The target is an SH3b domain-containing protein from Paracoccus.

Target sequence: MRLPVLTFGLSMLLAAPAMAAPDPALPTLFDVSGVAADDRLNIRERPAAKAPVIGMLAPDARGVEVVARQNGWALVNTAERAGWVNARYLKPRPGIWADGALPPTLSCAGTEPFWSLRQVGDQLVYETPSSSRAMRRQTVLGEAAAQRPVRTVVAADGKGRMTAVIQPAQCSDGMSDRIYGLTAVLLFEQGEQASRMMTGCCRIAP

Starting nanobody, numbered sequentially rather than by an antibody scheme: DVQLQASGGGSVQAGGSLRLSCVASQNITEFWYTGWYRQVPGSQRERVALIAGKKADYAGSVEGRFTISRDNAKNSIYLQMNNLKPEDSAVYYCRAFGFGSYWGQGTQVTVSS

Predicted complex (target, then binder):
């Protein structure tokens, strides 16, 4: 009286390793992940484990803007200077560069002259030391065939139209040691007056 | 909403000194720039001094006489004004600049000859 032993042949079907998601296009927002609650994520002067620490991120930090990457290191801003974090401790936040939209927290500024541009509902608010101009957002365009953080936004009021082109590039404000990940070019058109152009940087960190 | 509270204005004779203070409701290192503007009646506001990180930028008319500083622990920005002249008389406004443009209430500085 012998029961048949079913020997399953050991086919080691190694599950294909889950493909890592492609690195997102930069700049975008990340959350700190995989850091113990009683620890910190160091921000370093250079993209190396032995480089001097110049800042820290809390283990639960959210909405960290990464402006560049290098060999597993992410460039971020801290206390008005740029520094590097180990990218293994950053998880990308999805949906930041939604098709046909700006990141909700995107703002831009320049220094010659001083100006800012921020989003308030369906408006873009352009401000200088002496004026404020709210323009209704009419159009937000991405590239026709590419998934990059490039946007053209058109806004207008009763006085005219502004077109802003926002694109990835390292950008300095000339005042701090921060490195922004976006440039802006603003074109103002007001009837038959000569058009004006402004330049500056943008960020998306809240 | 960001709130800025300016103080330290007053009357002083030419050659005197004043120190302006501005307290922000949030961390001042989260702005692109912080600093001071001034306005004489009938004129536009003009930049006096801005600070970002360790860098300060001054209007030529005040360079060498005014010093901007900040205290991050107190969320405060200061303007030390030395060797004051009658032409420095104005309403002084603190500003925080970044995700928008935020202004404090003005503080009057009056310099008599």
């Amino acid at each position: 009286m012998r029961l048949p032993v079913l020997t399953f042949g050991l086919s080691m079907l190694l599950a294909a390793p889950a493909m890592a998601a492609p690195d997102p296009a930069l700049p975008t927002l990340f959350d700190v992940s995989g850091v113990a609650a009683d620890d910190r994520l160091n921000i370093r002067e250079r993209p190396a484990a032995k480089a001097p620490v110049i800042g820290m991120l809390a283990p639960d930090a959210r909405g960290v803007e990464v402006v560049a990457r290098q060999n597993g290191w992410a460039l971020v801003n801290t206390a008005e200077r740029a520094g590097w974090v180990n990218a293994r401790y950053l998880k990308p936040r999805p949906g930041i560069w939604a098709d046909g939209a700006l990141p909700p927290t995107l703002s831009c500024a320049g220094t010659e002259p001083f100006w800012s541009l921020r989003q308030v509902g369906d408006q873009l608010v352009y401000e200088t030391p002496s004026s404020s101009r709210a323009m209704r957002r009419q159009t937000v365009l991405g590239e026709a065939a590419a998934q990059r953080p490039v946007r053209t936004v058109v806004a207008a009021d009763g006085k005219g139209r502004m077109t802003a082109v926002i694109q990835p590039a390292q950008c300095s404000d000339g005042m701090s040691d921060r490195i922004y990940g976006l440039t802006a070019v603003l074109l103002f058109e007001q009837g038959e007056q000569a058009s004006r152009m402004m330049t500056g940087c943008c960020r998306i960190a809240p | 909403d960001v709130q800025l509270q300016a103080s330290g204005g007053g009357s002083v004779q030419a050659g005197g000194s004043l120190r302006l203070s501005c307290v922000a409701s949030q961390n001042i290192t989260e702005f692109w720039y912080t600093g001071w503007y001034r306005q004489v009646p009938g004129s536009q506001r003009e930049r006096v001094a801005l600070i970002a990180g360790k860098k300060a930028d001054y209007a030529g008319s005040v360079e060498g006489r005014f010093t901007i500083s900040r205290d991050n622990a107190k969320n405060s920005i200061y303007l030390q004004m030395n060797n004051l002249k009658p032409e420095d008389s104005a309403v002084y406004y603190c500003r925080a600049f970044g995700f928008g443009s935020y202004w404090g209430q003005g503080t009057q500085v009056t310099v008599s000859s």

All structures and changes in binding described here come from computation, not from measurement.

## Variant 1: positions 33 and 53

The nanobody takes Tyr33 to Asp in CDR1 and Gly53 to Phe in CDR2. Tyr33 rests against the target's Phe114, and the Gly53 backbone hydrogen-bonds to target Glu80. Predicted binding is sharply reduced, so the starting design remains the current lead. No reliable pose emerges, though a charge beside Phe114 or bulk in place of glycine could be responsible.

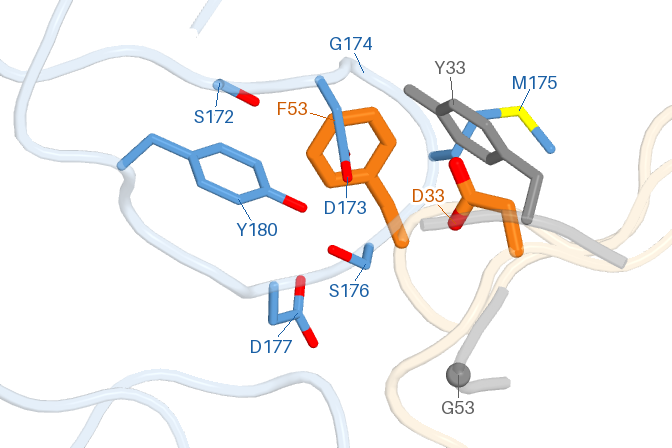
Gly53 to Phe and Tyr33 to Asp, overlaid on the earlier pose near target Asp173 and Met175, with old side chains gray, new ones orange and target residues blue. Dashes in these pictures mark polar contacts in a single prediction; the text counts only contacts that most of the models share.

## Variant 2: positions 32 and 101

Trp32 to Gln replaces a CDR1 ring lying across target Cys108, Ala109, Tyr180 and Cys201 through Arg203. Ser101 to Tyr replaces a CDR3 residue grazing target Arg118 and Glu127. The pair is expected to hurt. Tyr101 reaches target Glu127 through Pro129, but Gln32 makes only glancing contacts, so the lost aromatic surface probably outweighs the gain.

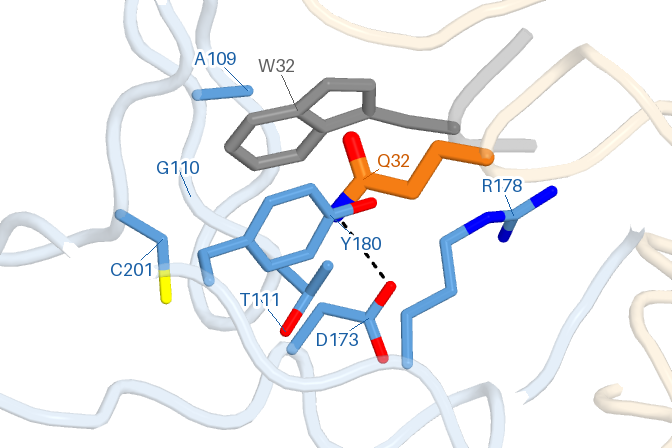
Trp32 to Gln, with target Ala109, Thr111 and Tyr180.

## Variant 3: positions 33 and 54

Tyr33 to Phe removes the hydroxyl from the ring on target Phe114, while Lys54 to Asp reverses a CDR2 charge with no stable partner. Predicted binding is improved, and this becomes the current lead. In a shifted pose, Phe33 touches both Phe114 and Pro129 of the target. The binder's Trp32 trades target Cys108, Tyr180 and Cys201 for Gly110, Thr111 and Phe114. A less polar ring plausibly suits this hydrophobic patch, though Asp54 may contribute.

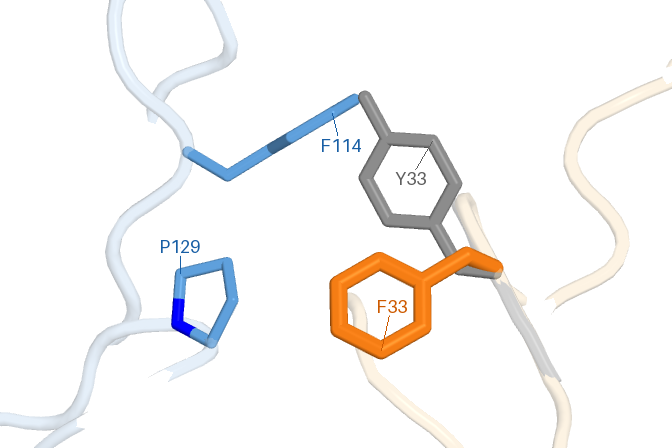
Tyr33 to Phe beside target Phe114 and Pro129, with the old binder overlaid on the new pose.

## Variant 4: positions 32 and 95

Next come Trp32 to Gly and, in CDR3, Arg95 to Leu. Trp32 covers target Ala109 through Thr111, Phe114, Asp173 and Met175. Arg95 forms a salt bridge with target Glu127 and hydrogen bonds to the backbone of Thr128 and Pro129. Predicted binding is reduced. The pose shifts and neither new residue keeps a steady contact, presumably because glycine has no side chain and leucine no polar tip.

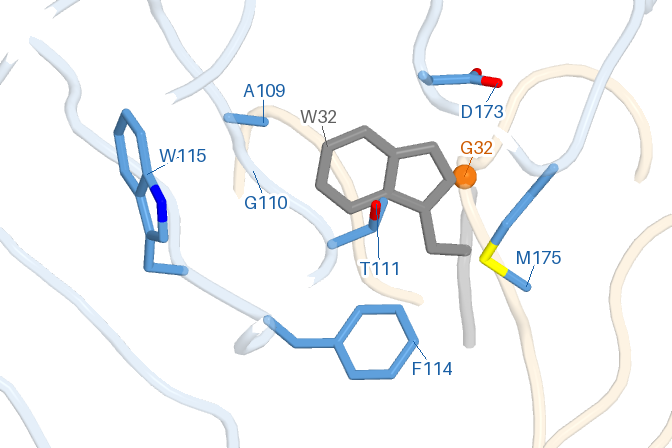
Trp32 to Gly, with target Thr111, Phe114 and Met175.

## Variant 5: positions 29 and 97

Thr29 to Arg alters a CDR1 contact with target Glu80. Phe97 to Asp removes a CDR3 ring lying on target Phe114 through Ser116, Glu127 and Thr128. Together they are expected to hurt badly. In the shifted pose, Arg29 still touches Glu80. Asp97 bonds to target Ser116 and Arg118 but sits near the negative Glu127, so repulsion and lost packing are the likely costs.

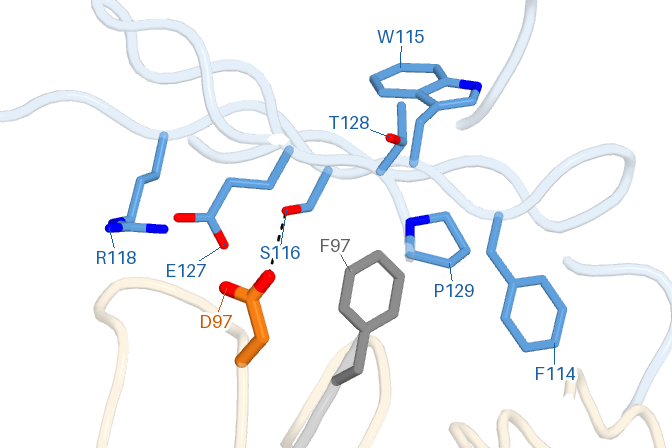
Phe97 to Asp, with target Ser116, Arg118 and Glu127.

## Variant 6: positions 33 and 98

Phe33 to Trp enlarges the ring on target Phe114 and Pro129, and Gly98 to Trp adds bulk where CDR3 skims target Ala109, Trp115 and Ser116. The result is reduced predicted binding. Trp98 finds target Arg203 and Pro206, but Trp33 only brushes Phe114, and the binder's Phe97 loses that contact. The larger rings may disturb a close fit.

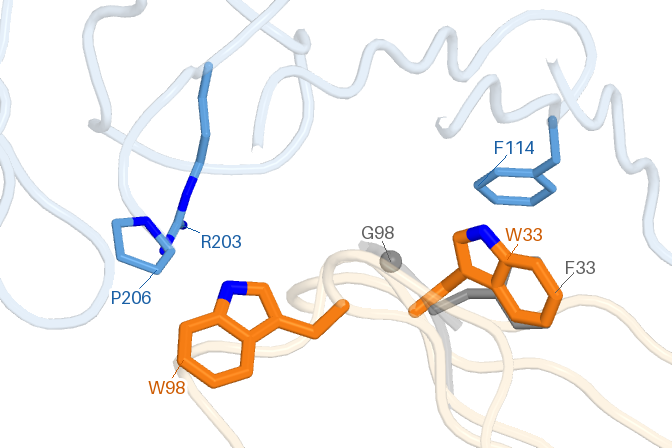
Gly98 to Trp and Phe33 to Trp near target Phe114, Arg203 and Pro206, with the old binder overlaid on the new pose.

## Variant 7: positions 32 and 55

Trp32 to Phe shrinks the ring among target Thr111, Phe114 and Met175 and gives up its hydrogen bond to Asp173. Lys55 to Ser changes a CDR2 residue with no lasting contact. Predicted binding is greatly improved, and both mutations join the current lead. Phe32 keeps the old packing partners except target Gly110, while Ser55 stays unengaged. The smaller ring may fit better, but the contacts neither explain so large a gain nor assign it to one mutation.

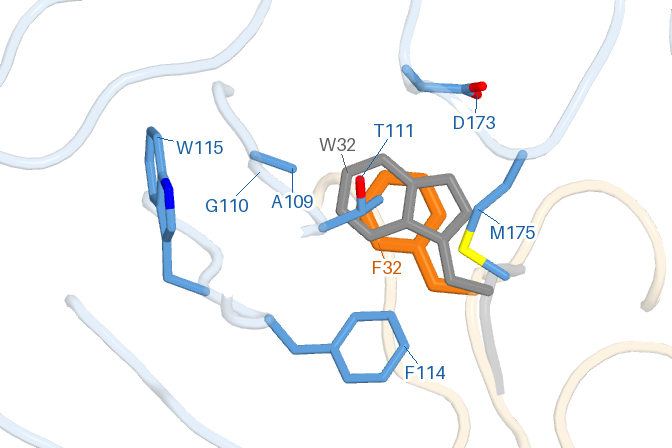
Trp32 to Phe, with target Phe114, Asp173 and Met175.

## Variant 8: positions 95 and 99

Arg95 to Gln neutralizes the partner of target Glu127. Phe99 to Leu replaces a CDR3 ring spanning target Ser107 through Ala109, Tyr180 and Cys201 through Arg203. This combination is expected to hurt severely. The nanobody docks differently, with Gln95 disengaged and Leu99 just grazing target Thr105 and Arg203. Losing either the salt bridge or the broad ring contact could account for that.

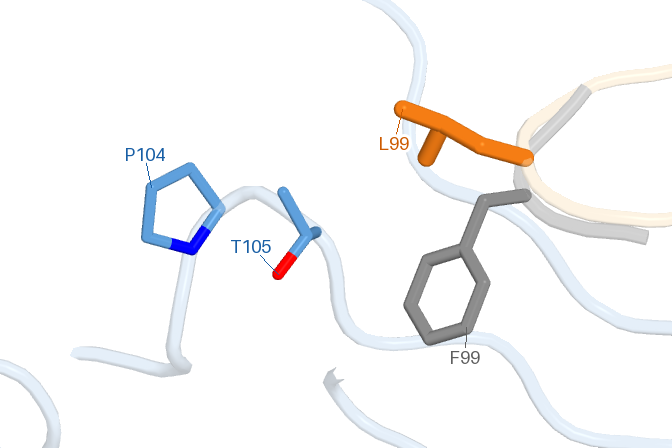
Phe99 to Leu near target Pro104 and Thr105, with the old binder overlaid on the new pose.

## Variant 9: positions 99 and 100

Phe99 to Thr removes the same ring, and Gly100 to Leu enlarges its neighbor, which lightly touches target Ser116 and Arg118. Predicted binding is much reduced. The pose shifts, Thr99 settles on target Thr105, and the binder's Phe32 leaves target Thr111, Phe114 and Met175. This suggests that CDR3 helps hold CDR1 in place on the target.

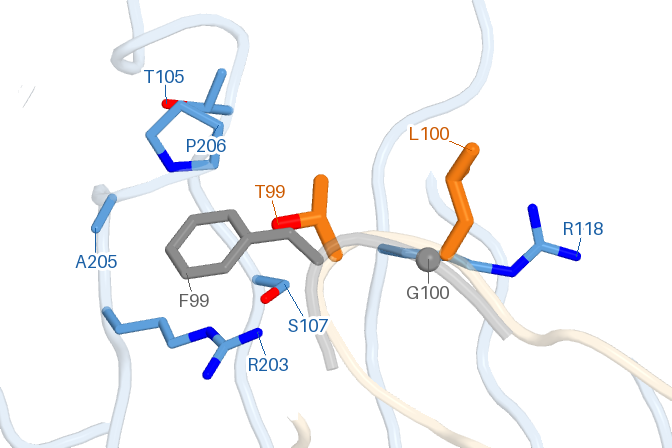
Phe99 to Thr and Gly100 to Leu near target Thr105 and Arg118, with the old binder overlaid on the new pose.

## Variant 10: positions 32 and 99

Phe32 to Ile and Phe99 to Ile exchange two rings that both touch target Ala109 for branched aliphatic chains. A large reduction in predicted binding follows. The complex cannot be modelled with confidence, so it is only an inference that flat shape matters here as well as hydrophobicity.

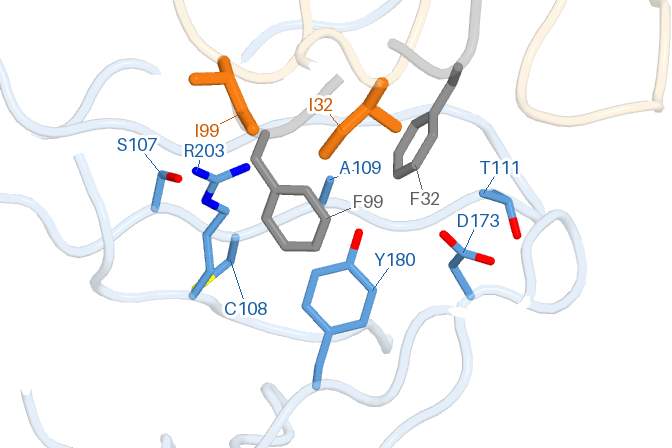
Phe99 to Ile and Phe32 to Ile, with target Ala109, Thr111 and Tyr180.

## Variant 11: positions 29 and 99

Thr29 to Ala trims the side chain against target Glu80, and Phe99 to Ile again replaces the ring by target Tyr180. These are expected to hurt a great deal. Ala29 meets target Ala79 and Arg178, but Ile99 makes only faint contacts, and the shifted pose lifts the binder's Phe97 off target Phe114 through Ser116. Loss of Phe99, shared with the preceding three variants, is the likeliest cause.

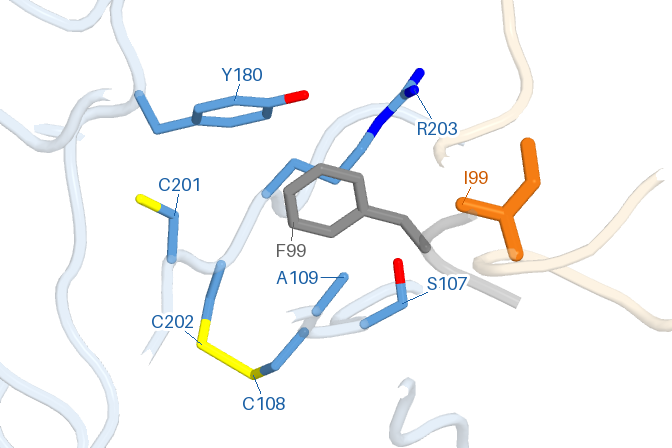
Phe99 to Ile, with target Ser107, Tyr180 and Arg203.

## Variant 12: positions 30 and 98

Glu30 to Met changes a CDR1 residue loosely touching target Arg178 and Arg203. Gly98 to Ser adds a small side chain by target Ala109, Trp115 and Ser116. The pair is expected to help, and the variant becomes the current lead. The Met30 backbone hydrogen-bonds to Arg178, Ser98 keeps the same light contacts, and the binder's Ala52 gains target Phe114. The loops may simply seat better, through either mutation.

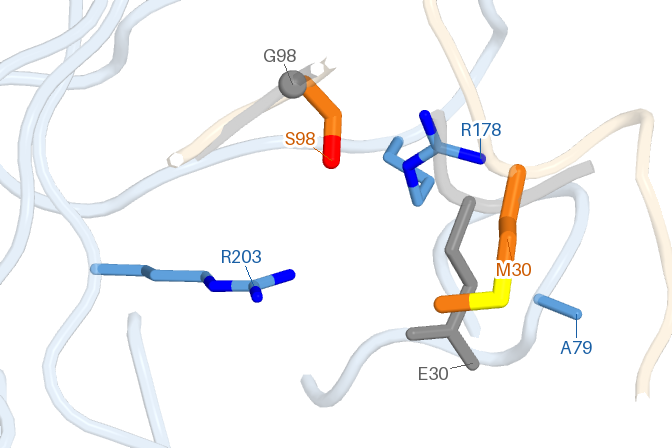
Glu30 to Met and Gly98 to Ser, with target Ala79, Arg178 and Arg203.

## Variant 13: positions 32 and 100

Phe32 to Trp restores the larger ring by target Phe114 and Met175, while Gly100 to Asp places a charge where the loop skims target Ser116, Arg118 and Glu127. Predicted binding is reduced. Trp32 regains target Gly110 and Asp100 forms a salt bridge with target Arg203, but the binder's Met30, Tyr37 and Arg95 lose hydrogen bonds. The new contacts seem to come at the expense of better ones.

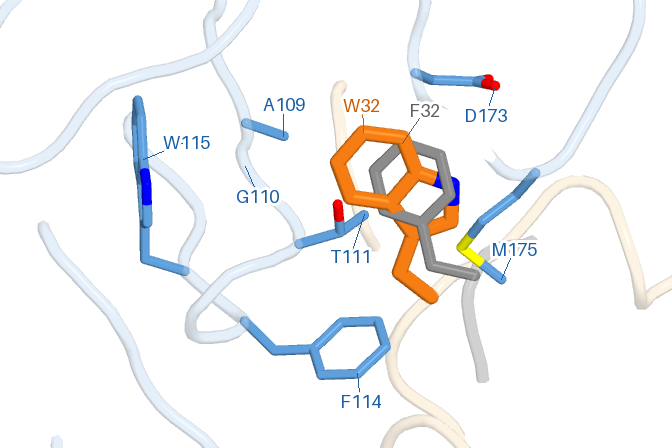
Phe32 to Trp, with target Gly110, Phe114 and Met175.

## Variant 14: positions 30 and 56

Met30 to Ser shortens the residue whose backbone bonds to target Arg178, and Ala56 to Ile enlarges a CDR2 residue with no regular partner. Predicted binding is essentially unchanged, and the current lead stays. Ser30 keeps the backbone bond and Ile56 remains unengaged, so the methionine side chain appears dispensable.

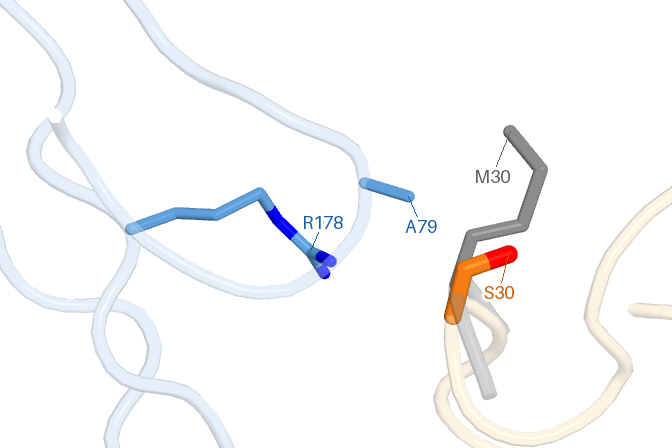
Met30 to Ser, with target Ala79 and Arg178.

## Variant 15: positions 33 and 99

Phe33 to Trp enlarges the ring on target Phe114 and Pro129, and Phe99 to Arg replaces the one against target Tyr180 and Arg203. Predicted binding is strongly reduced. There is no trustworthy pose to inspect, but arginine would sacrifice ring packing and could repel Arg203, and Trp33 may add to the cost.

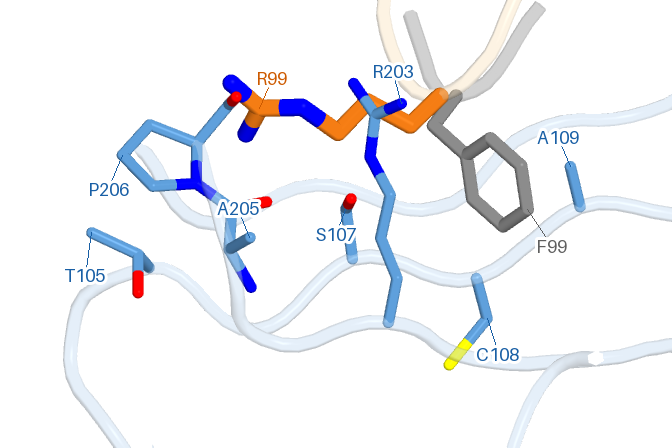
Phe99 to Arg, overlaid on the earlier pose near target Ser107, Ala109 and Arg203.

## Variant 16: positions 97 and 101

Phe97 to His puts a more polar ring on target Phe114 through Ser116 and Glu127. Ser101 to Lys replaces a hydrogen-bond partner of that glutamate. The mutations are expected to hurt substantially. His97 makes only marginal contact, and Lys101 pairs with Glu127 while the binder's Arg95 loses it. Apparently one salt bridge merely replaces another, leaving the lost packing uncompensated.

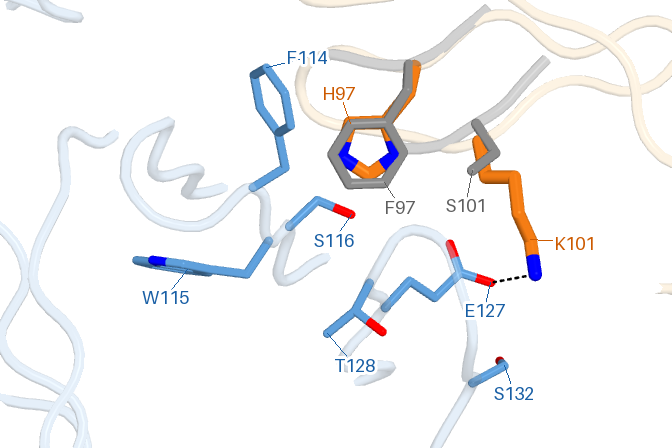
Phe97 to His and Ser101 to Lys, with target Trp115, Ser116 and Glu127.

## What the target wants

The best design is variant 12, whose predicted binding is greatly improved over the start. It carries Glu30 to Met, Trp32 to Phe, Tyr33 to Phe, Lys54 to Asp, Lys55 to Ser and Gly98 to Ser.

Final sequence: DVQLQASGGGSVQAGGSLRLSCVASQNITMFFFTGWYRQVPGSQRERVALIAGDSADYAGSVEGRFTISRDNAKNSIYLQMNNLKPEDSAVYYCRAFSFGSYWGQGTQVTVSS

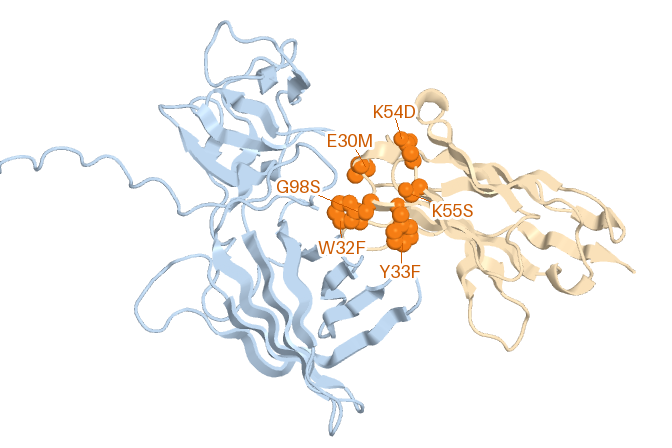
The final complex, with the target pale blue, the binder pale orange and the mutated side chains as orange spheres.

The predictions favor an interface built on phenylalanines. In CDR1, Phe32 covers target Ala109, Thr111, Phe114, Asp173 and Met175, while Phe33 meets target Phe114 and Pro129. In CDR3, Phe97 lies along target Phe114 through Ser116, and Phe99 sits among target Ser107 through Ala109, Tyr180, Cys202 and Arg203. Beside these rings, the models favor polar links from the binder's Arg95, Ser101 and framework Tyr37 to the target's Glu127 through Pro129. Binder position 30 bonds through its backbone and appears to accept Met or Ser.

Because mutations came in pairs, rules for single positions remain inferences. Still, the predictions favor keeping Arg95 and small residues at 98 and 100, and avoiding tryptophan at 32 or 33, polar replacements for the rings and, most consistently, any loss of Phe99.